Scientist: The target is the CRISPR type III-B/RAMP module-associated protein Cmr5, from the TACK group.

Target sequence: MQNDTETKIKQDILAEIQTLEENYKIIYGFIAGTDYDPSTIGTSMQTFKDSLSRASAYVLALYNLKGRRVNIPWESLFTSLDYALATLSTSATIKQRDAVRAILSMSQEQMGQVLSYFAALKESLKS

Starting antibody Fv, with heavy (H:) and light (L:) chains each numbered sequentially: VH: QVQLVQSGAEVKKPGSSVKVSCKASGGTFTTYEYHWVRQAPGQGLEWIGRIWPYFDETNYNQKFKGRATITADKSTSTAYMELSSLRSEDTAVYYCARFMAKPPRGLYYWGQGTLVTVSS VL: QIQLTQSPSSLSASVGDRVTITCSASSSINDLYWYQQKPGKAPKAWIYYTDKLVSGVPSRFSGSGSGTDYTLTISSLQPEDFATYYCQQNSSKGITFGGGTKVEIK

Co-folded model of the target and the binder:
């Protein structure tokens, strides 16, 4: 029963990590000026944000089962993503694209830290 | 502060291989792209390839596909480029560079360069 | 793979001259980067997103273009601007550099 619950939470975390990684690459391509599709950036930002929210909740649940506390240090990233999404929703003009890129590029280090955190967590879940 | 430190100059014979290292410090190693660019004497910049260590993804200039191998060691924050079947035309300075999607942007951080001389 | 053709390959100019360098892509691209390189040194990032100056780059530099055709302009050439300039595109399959434009003292 508890092992089934823990196993389910671990599986859910792993699925969210994949979603985070896929959407990070799309967001990265947008801010790097590589091959990007402007029509998908809003969906990718929203999906990344929602996946990060769920993954954070699953991590808290997992550590609670183990009787341990964990710190989730990326609250400001949610604020930045919300601002980027709101900025994008007004228009797809060049000026709005540049503004969204500026917001996302300021958050790029935090998104990288999120990915690094979950890569380390994925390794620890194998035991 | 970001710093890229490359291994020292090498003199190689035709037909051999060279492996150049690039140790990165500052920032999160795995989530940045590391690019290899060479410059023959009096010539322009030539992109060899890149690695994105988080994803274990590499891309190569087609000219070097089959001869160049780019790897990374996440535990030492070090990228490597190996070029095989060396010719005199491969004599160049080899640079590693970190691409910055965020400010300051572009291929902003460069190693000091590694001179590889291929001569008999 | 997208090819970048820079023109001219070299030019001679005097201090105070207006200099224009072109970069043409074999197919449409979203953004272009520019680099300055002086002899014996690694390249320096100069312009990103086609027309944005990297921090510390003098305002006499400007970039423009879209699609396949891009330019770098120096409005009044200064002694420290004599260098080789490279354009660069970034795609999911990698980077392409232009052949470079050497700006020399007349």
């Amino acid at each position: 029963m508890q092992n089934d619950t823990e196993t389910k939470i671990k599986q859910d975390i792993l699925a969210e990590i994949q979603t985070l990684e896929e959407n990070y690459k799309i967001i990265y391509g947008f801010i790097a000026g590589t091959d990007y599709d402007p029509s998908t950036i809003g969906t990718s930002m929203q999906t990344f944000k929602d996946s990060l929210s769920r993954a954070s909740a699953y991590v808290l649940a997992l550590y609670n089962l183990k009787g341990r506390r964990v710190n989730i240090p990326w609250e400001s990233l949610f604020t930045s993503l919300d601002y980027a999404l709101a900025t994008l929703s007004t228009s797809a003009t060049i000026k709005q694209r540049d503004a969204v890129r500026a917001i996302l590029s300021m958050s790029q280090e935090q998104m990288g830290q999120v990915l690094s955190y979950f890569a380390a967590l994925k390794e620890s879940l194998k035991s | 502060q970001v710093q890229l430190v490359q291994s020292g100059a090498e003199v190689k014979k035709p037909g051999s291989s060279v492996k150049v290292s690039c140790k990165a410090s500052g920032g999160t190693f795995t989530t940045y792209e590391y690019h290899w660019v060479r410059q023959a004497p009096g010539q322009g910049l030539e992109w060899i390839g890149r690695i994105w260590p988080y994803f274990d993804e590499t891309n190569y200039n087609q000219k070097f596909k089959g001869r160049a191998t780019i790897t990374a060691d996440k535990s030492t924050s070090t990228a490597y480029m190996e070029l095989s079947s060396l010719r005199s035309e491969d004599t160049a300075v080899y640079y590693c560079a970190r691409f910055m999607a965020k400010p300051p942007r572009g291929l902003y951080y460069w190693g000091q360069g590694t001179l590889v001389t291929v001569s008999s | 793979q997208i090819q970048l053709t820079q023109s001219p390959s070299s030019l001679s100019a005097s201090v105070g001259d207006r200099v224009t360098i072109t970069c043409s892509a074999s197919s449409s691209i979203n953004d272009l980067y520019w680099y300055q390189q002086k002899p014996g040194k690694a390249p320096k990032a100069w312009i990103y997103y086609t027309d944005k100056l990297v921090s510390g780059v003098p305002s006499r530099f400007s970039g423009s273009g879209s699609g396949t055709d891009y330019t770098l302009t120096i409005s009044s050439l200064q002694p420290e601007d004599f260098a080789t300039y490279y354009c660069q595109q970034n795609s999911s399959k990698g980077i392409t550099f232009g052949g470079g434009t050497k700006v020399e003292i007349k």

Colleague: All structures and effects on binding here are a model's predictions, presumably reasonable but not measured.

Scientist: H:Phe55 in CDR-H2 rests against target Glu21, Tyr24 and Lys25, and H:Glu57 forms a salt bridge with Lys25. Does H:F55D/H:E57L improve affinity over the starting sequence?

Colleague: No, predicted affinity is far poorer. H:Asp55 takes over the salt bridge, but the aromatic packing is gone and H:Leu57 finds no steady partner. Relocating the charge probably cannot repay the loss of the ring.

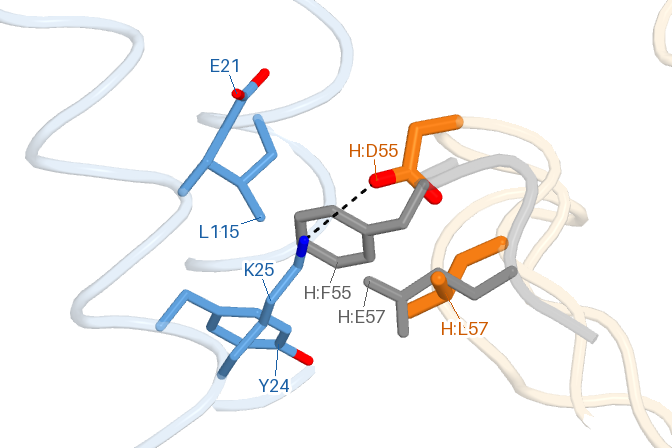
H:F55D/H:E57L near Glu21, Tyr24 and Lys25, with old side chains gray, new ones orange and target residues blue. The close-ups each come from a single predicted structure, whose polar contacts are dashed; the text counts only contacts that most of the models share.

Scientist: H:Ala101 in CDR-H3 touches target Tyr28, Ile31 and Ala32, while L:Asp51 has no steady contact. Before I order H:A101G/L:D51S, does it hurt binding?

Colleague: No, it is predicted to help, and this becomes the parent sequence. Neither new residue holds a contact, and salt bridges to target Glu109 and Asp98 disappear. However, H:Thr28 and H:Thr31 gain backbone hydrogen bonds to Glu109 and Tyr24, respectively. Glycine may let the loops settle differently, though either change could be responsible.

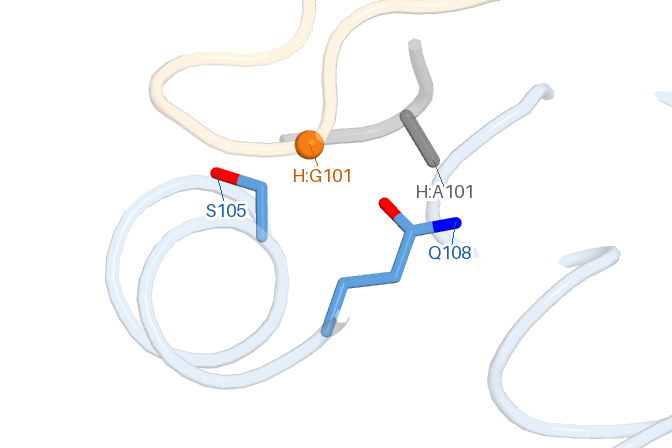
H:A101G near target Ser105 and Gln108, with the old binder laid onto the new pose.

Scientist: H:Thr28 hydrogen-bonds to target Glu109 and touches Gly112. L:Tyr49 bonds to the target's Ile31 backbone and leans on Arg101. Might H:T28Q/L:Y49F make a weaker binder?

Colleague: Yes, a weaker one in the model. L:Phe49 still meets Arg101 but lacks the hydroxyl for the Ile31 bond. H:Gln28 bonds to the Glu109 backbone, and H:Thr31 loses target Tyr24 and Leu115. Either disturbance could explain the decline.

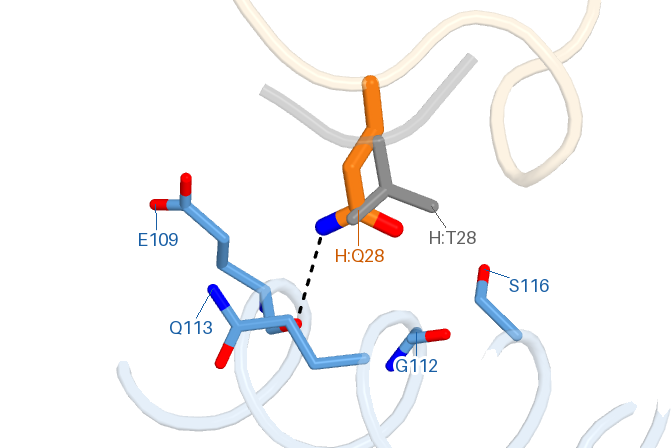
H:T28Q beside target Glu109, Gly112, Gln113 and Ser116.

Scientist: H:E57W/L:Y49E replaces the acid paired with target Lys25 and the tyrosine against Ile31 and Arg101. True or false: it binds less tightly than the parent sequence.

Colleague: True, it is expected to bind far less tightly. The model cannot place this variant reliably, so its contacts are unknown. Giving up both the salt bridge and the tyrosine's interactions is a plausible cause.

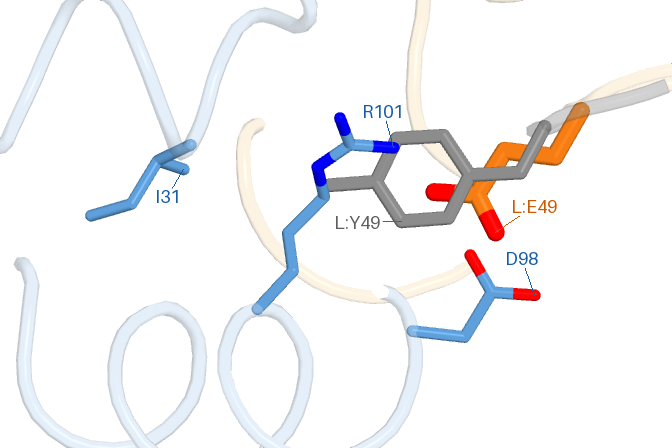
L:Y49E with target Ile31, Asp98 and Arg101.

Scientist: H:Thr31 in CDR-H1 nestles among target Tyr24, Gly112 and Leu115, while H:Gly101 has no steady partner. Does H:T31N/H:G101L give better affinity?

Colleague: No, computed affinity is poorer. H:Leu101 reaches target Tyr28, Ile31, Ala32 and Gln108, but H:Asn31 trades threonine's contacts for a backbone bond to Gln108, and H:Thr28 loses its bonds to Glu109. The added packing apparently fails to make up for a disturbed CDR-H1.

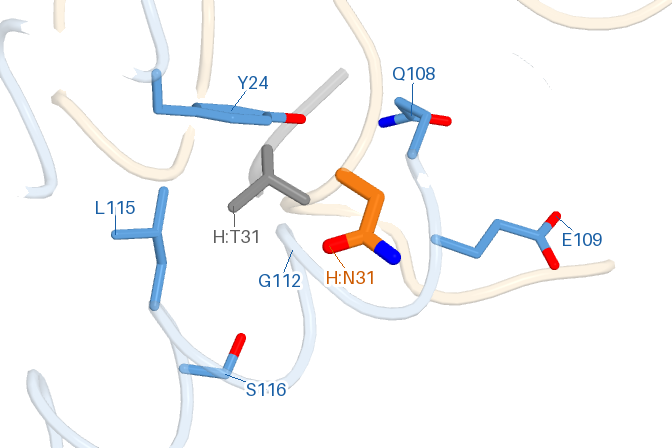
H:T31N among target Tyr24, Gln108, Gly112 and Leu115.

Scientist: H:Glu33 lies against target Tyr28 and bonds to it through its own backbone, and H:Met100 only grazes Gln108. Would ordering H:E33I/H:M100T cost me binding?

Colleague: No, predicted binding improves, and both changes carry forward. H:Ile33 keeps the same Tyr28 interactions, and H:Thr100 just brushes target Ile31 and Gln108. The contacts don't explain the gain, although a nonpolar side chain may suit the Tyr28 ring better than a charged one.

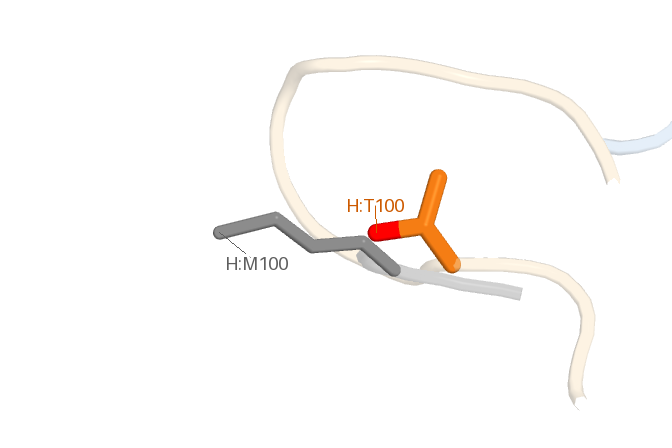
H:M100T, with no target residue close enough to draw.

Scientist: H:Thr31 still touches target Tyr24, Gly112 and Leu115, and H:Ile33 sits on Tyr28. Could you tell me whether H:T31N/H:I33E weakens binding?

Colleague: Yes, modelled binding is weaker. H:Asn31 retains only Gly112, while H:Glu33 keeps the Tyr28 interactions. Losing threonine's fit seems a likely reason, but restoring the charge may also cost something.

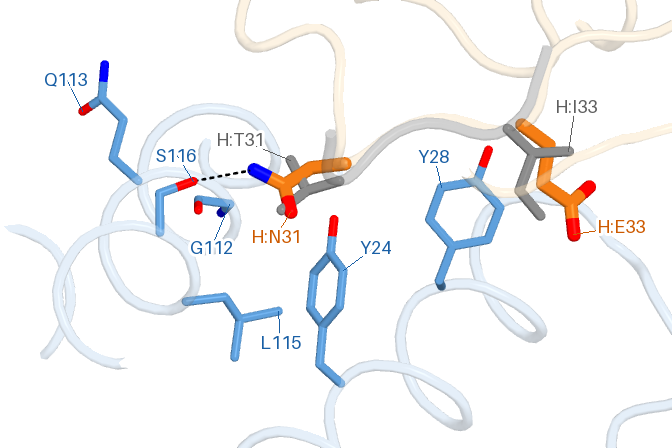
H:T31N/H:I33E near target Tyr24, Tyr28, Gly112 and Leu115.

Scientist: The H:Gly101 backbone now bonds to target Ser105, and L:Ser92 in CDR-L3 hydrogen-bonds to Asp35 in a target loop. True or false: H:G101N/L:S92D binds less tightly.

Colleague: True, and by a large predicted margin. H:Asn101 merely skims the helix around Ser105, L:Asp92 puts a negative charge beside Asp35, and H:Thr31 loses packing against Tyr24 and Leu115. Repulsion and lost hydrogen bonds probably both contribute.

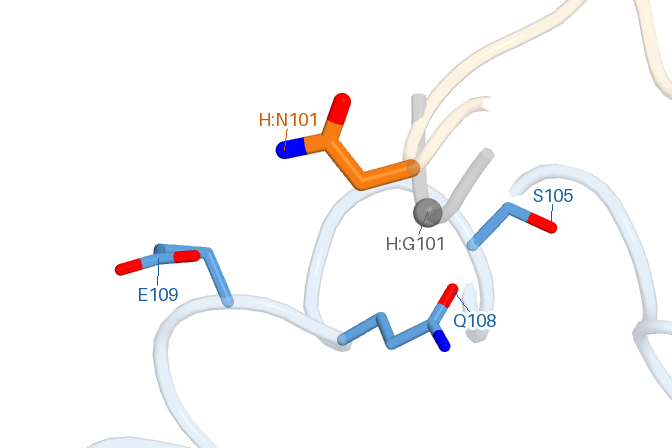
H:G101N beside target Ser105, Gln108 and Glu109.

Scientist: H:Trp52 spans target Tyr24, Lys25 and Tyr28, whereas H:Lys102 hardly reaches Ser105 and Met106. Does H:W52I/H:K102M raise affinity?

Colleague: No, affinity is predicted to fall. H:Ile52 touches only Tyr28, and H:Met102 makes no lasting contact. Isoleucine is presumably too small to cover the helix face as tryptophan does, though this variant doesn't isolate that change.

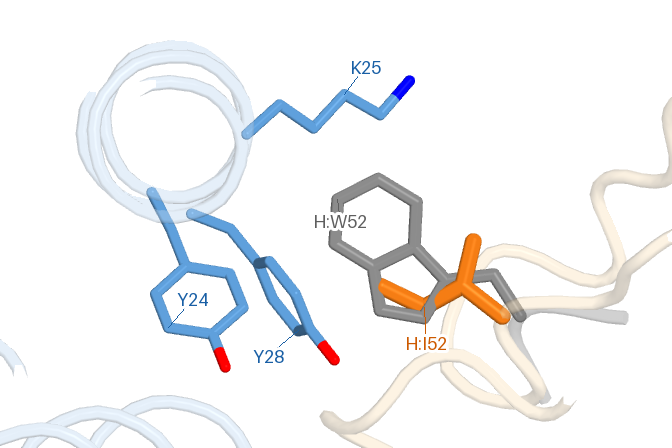
H:W52I with target Tyr24, Lys25 and Tyr28.

Scientist: H:T31F/H:W52F replaces that same tryptophan, along with the threonine against target Tyr24, Gly112 and Leu115. Before it goes on the order sheet, does binding suffer?

Colleague: Yes, severely, according to the prediction. H:Phe31 keeps the backbone bond to Tyr24 and the Gly112 contact, but lies against Ser116 in place of Tyr24 and Leu115. H:Phe52 no longer reaches Lys25. One ring may be too bulky for its site and the other too small.

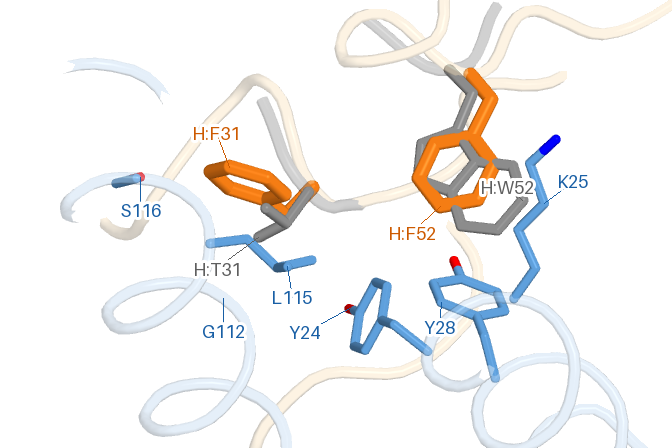
H:T31F/H:W52F among target Tyr24, Lys25, Tyr28, Gly112 and Ser116.

Scientist: L:Asn90 bonds to the target's Ala32 backbone and touches Thr34, and H:Thr31 has its Tyr24, Gly112 and Leu115 contacts. I wonder whether H:T31N/L:N90I makes a weaker binder.

Colleague: Yes, a far weaker one is expected. L:Ile90 still touches Thr34, but its side chain cannot hydrogen-bond. H:Asn31 bonds to the target's Glu109 backbone and leaves Tyr24 and Leu115, while H:Ile33 loses its bond to Tyr28. The damage probably involves both chains.

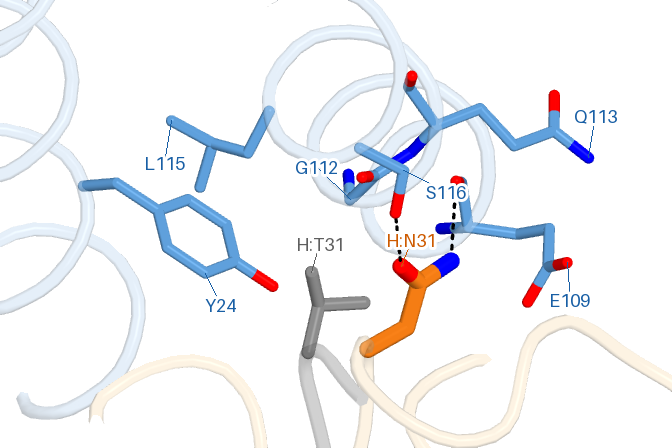
H:T31N near target Tyr24, Glu109, Gly112 and Leu115.

Scientist: H:Tyr54 lies against target Glu21, Leu115 and Ala119, bonding to Glu21 and the Leu115 backbone. L:Tyr49 engages Ile31 and Arg101. True or false: H:Y54D/L:Y49F loosens binding.

Colleague: True, computed binding is much looser, with no dependable pose to read contacts from. Aspartate would remove the ring and bring a negative charge near Glu21, perhaps compounding the loss of the L:Tyr49 hydroxyl.

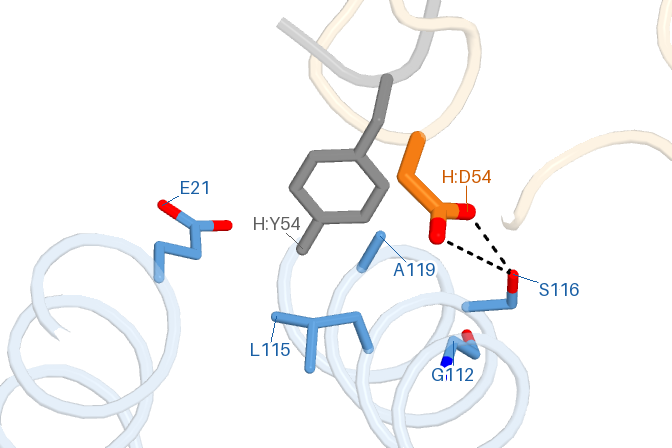
H:Y54D with target Glu21, Leu115 and Ala119.

Scientist: H:Tyr32 touches target Gln108 and hydrogen-bonds to Glu109, while H:Arg105 currently has no steady contact. Does H:Y32W/H:R105E give better affinity than the parent sequence?

Colleague: Yes, predicted affinity is better, and both changes are kept. H:Trp32 preserves those interactions and also reaches target Tyr28, so the larger ring may help by bridging the helices. H:Glu105 has no steady partner, but a longer-range charge effect remains possible.

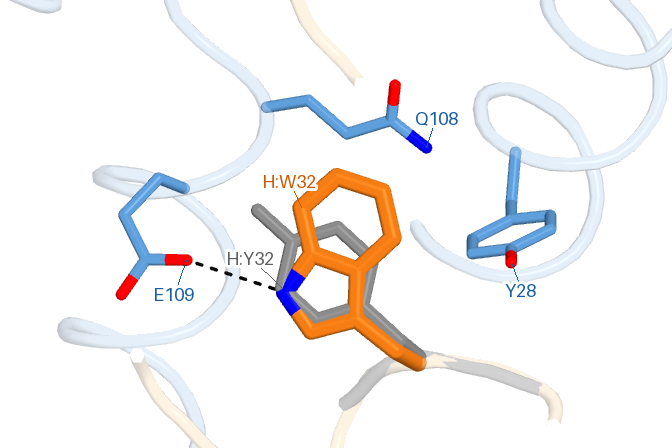
H:Y32W among target Tyr28, Gln108 and Glu109.

Scientist: H:Lys102 now rests on target Met106, and H:Thr31 remains against Tyr24, Gly112 and Leu115. If I order H:T31Q/H:K102N, does it hurt binding?

Colleague: Yes, modelled binding suffers. H:Asn102 touches target Ser105 as well as Met106, but H:Gln31 keeps only Gly112, and H:Thr28 and H:Trp32 lose hydrogen bonding to Glu109. Again, CDR-H1 seems to sit less well without its threonine at position 31.

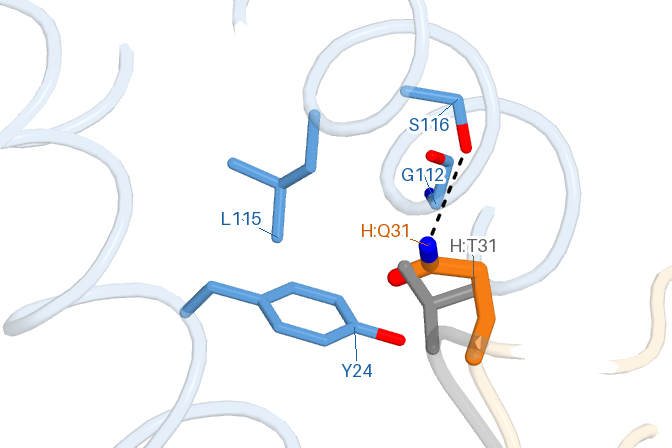
H:T31Q beside target Tyr24, Gly112, Leu115 and Ser116.

Scientist: H:Glu57 pairs with target Lys25, and L:Tyr49 holds the Ile31 backbone and Arg101. Might H:E57R/L:Y49V weaken the binder?

Colleague: Yes, it is predicted to be far weaker. H:Arg57 places a positive charge beside Lys25, and L:Val49 touches Arg101 without bonding to Ile31. L:Asp31 also loses its salt bridge to target Arg97. Repulsion and lost polar contacts are the likely causes.

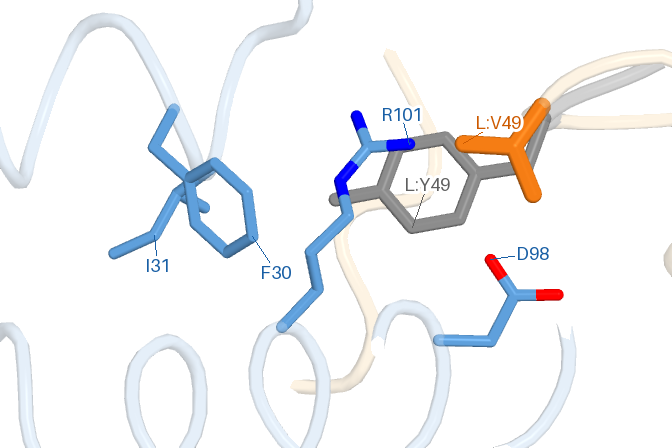
L:Y49V near target Phe30, Ile31, Asp98 and Arg101.

Scientist: Which design is best overall?

Colleague: The one carrying H:Y32W/H:E33I/H:M100T/H:A101G/H:R105E/L:D51S, which is predicted to bind far better than the start. Its changes arrive in pairs, so none earns individual credit.

Final sequence: VH: QVQLVQSGAEVKKPGSSVKVSCKASGGTFTTWIYHWVRQAPGQGLEWIGRIWPYFDETNYNQKFKGRATITADKSTSTAYMELSSLRSEDTAVYYCARFTGKPPEGLYYWGQGTLVTVSS VL: QIQLTQSPSSLSASVGDRVTITCSASSSINDLYWYQQKPGKAPKAWIYYTSKLVSGVPSRFSGSGSGTDYTLTISSLQPEDFATYYCQQNSSKGITFGGGTKVEIK

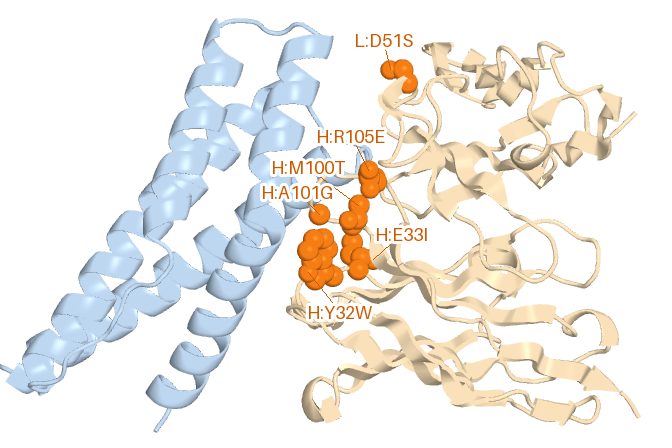
The final complex, with the target pale blue, the binder pale orange and side chains that differ from the start as orange spheres.

Scientist: What does this target want from a binder?

Colleague: The predictions favor broad aromatic coverage of its helices: H:Trp52, H:Tyr54 and H:Phe55 over the surface formed by Glu21, Tyr24, Lys25, Tyr28 and Leu115, and H:Trp32 between Tyr28 and Gln108. Alongside these they favor compact H:Thr31, nonpolar H:Ile33 and glycine at H:101.

They also favor matched polar partners. H:Glu57 faces target Lys25, and L:Asp31 faces Arg97 and Arg101. H:Thr28 hydrogen-bonds to Glu109 and L:Ser92 to Asp35, while L:Tyr49 and L:Asn90 bond to the target backbone at Ile31 and Ala32.

With the caution that every variant pairs its changes, the predictions argue against enlarging H:Thr31 or H:Gly101, shrinking the CDR-H2 aromatics, removing the light chain's hydrogen bonds to the target backbone, or placing like charges beside target Lys25 and Asp35.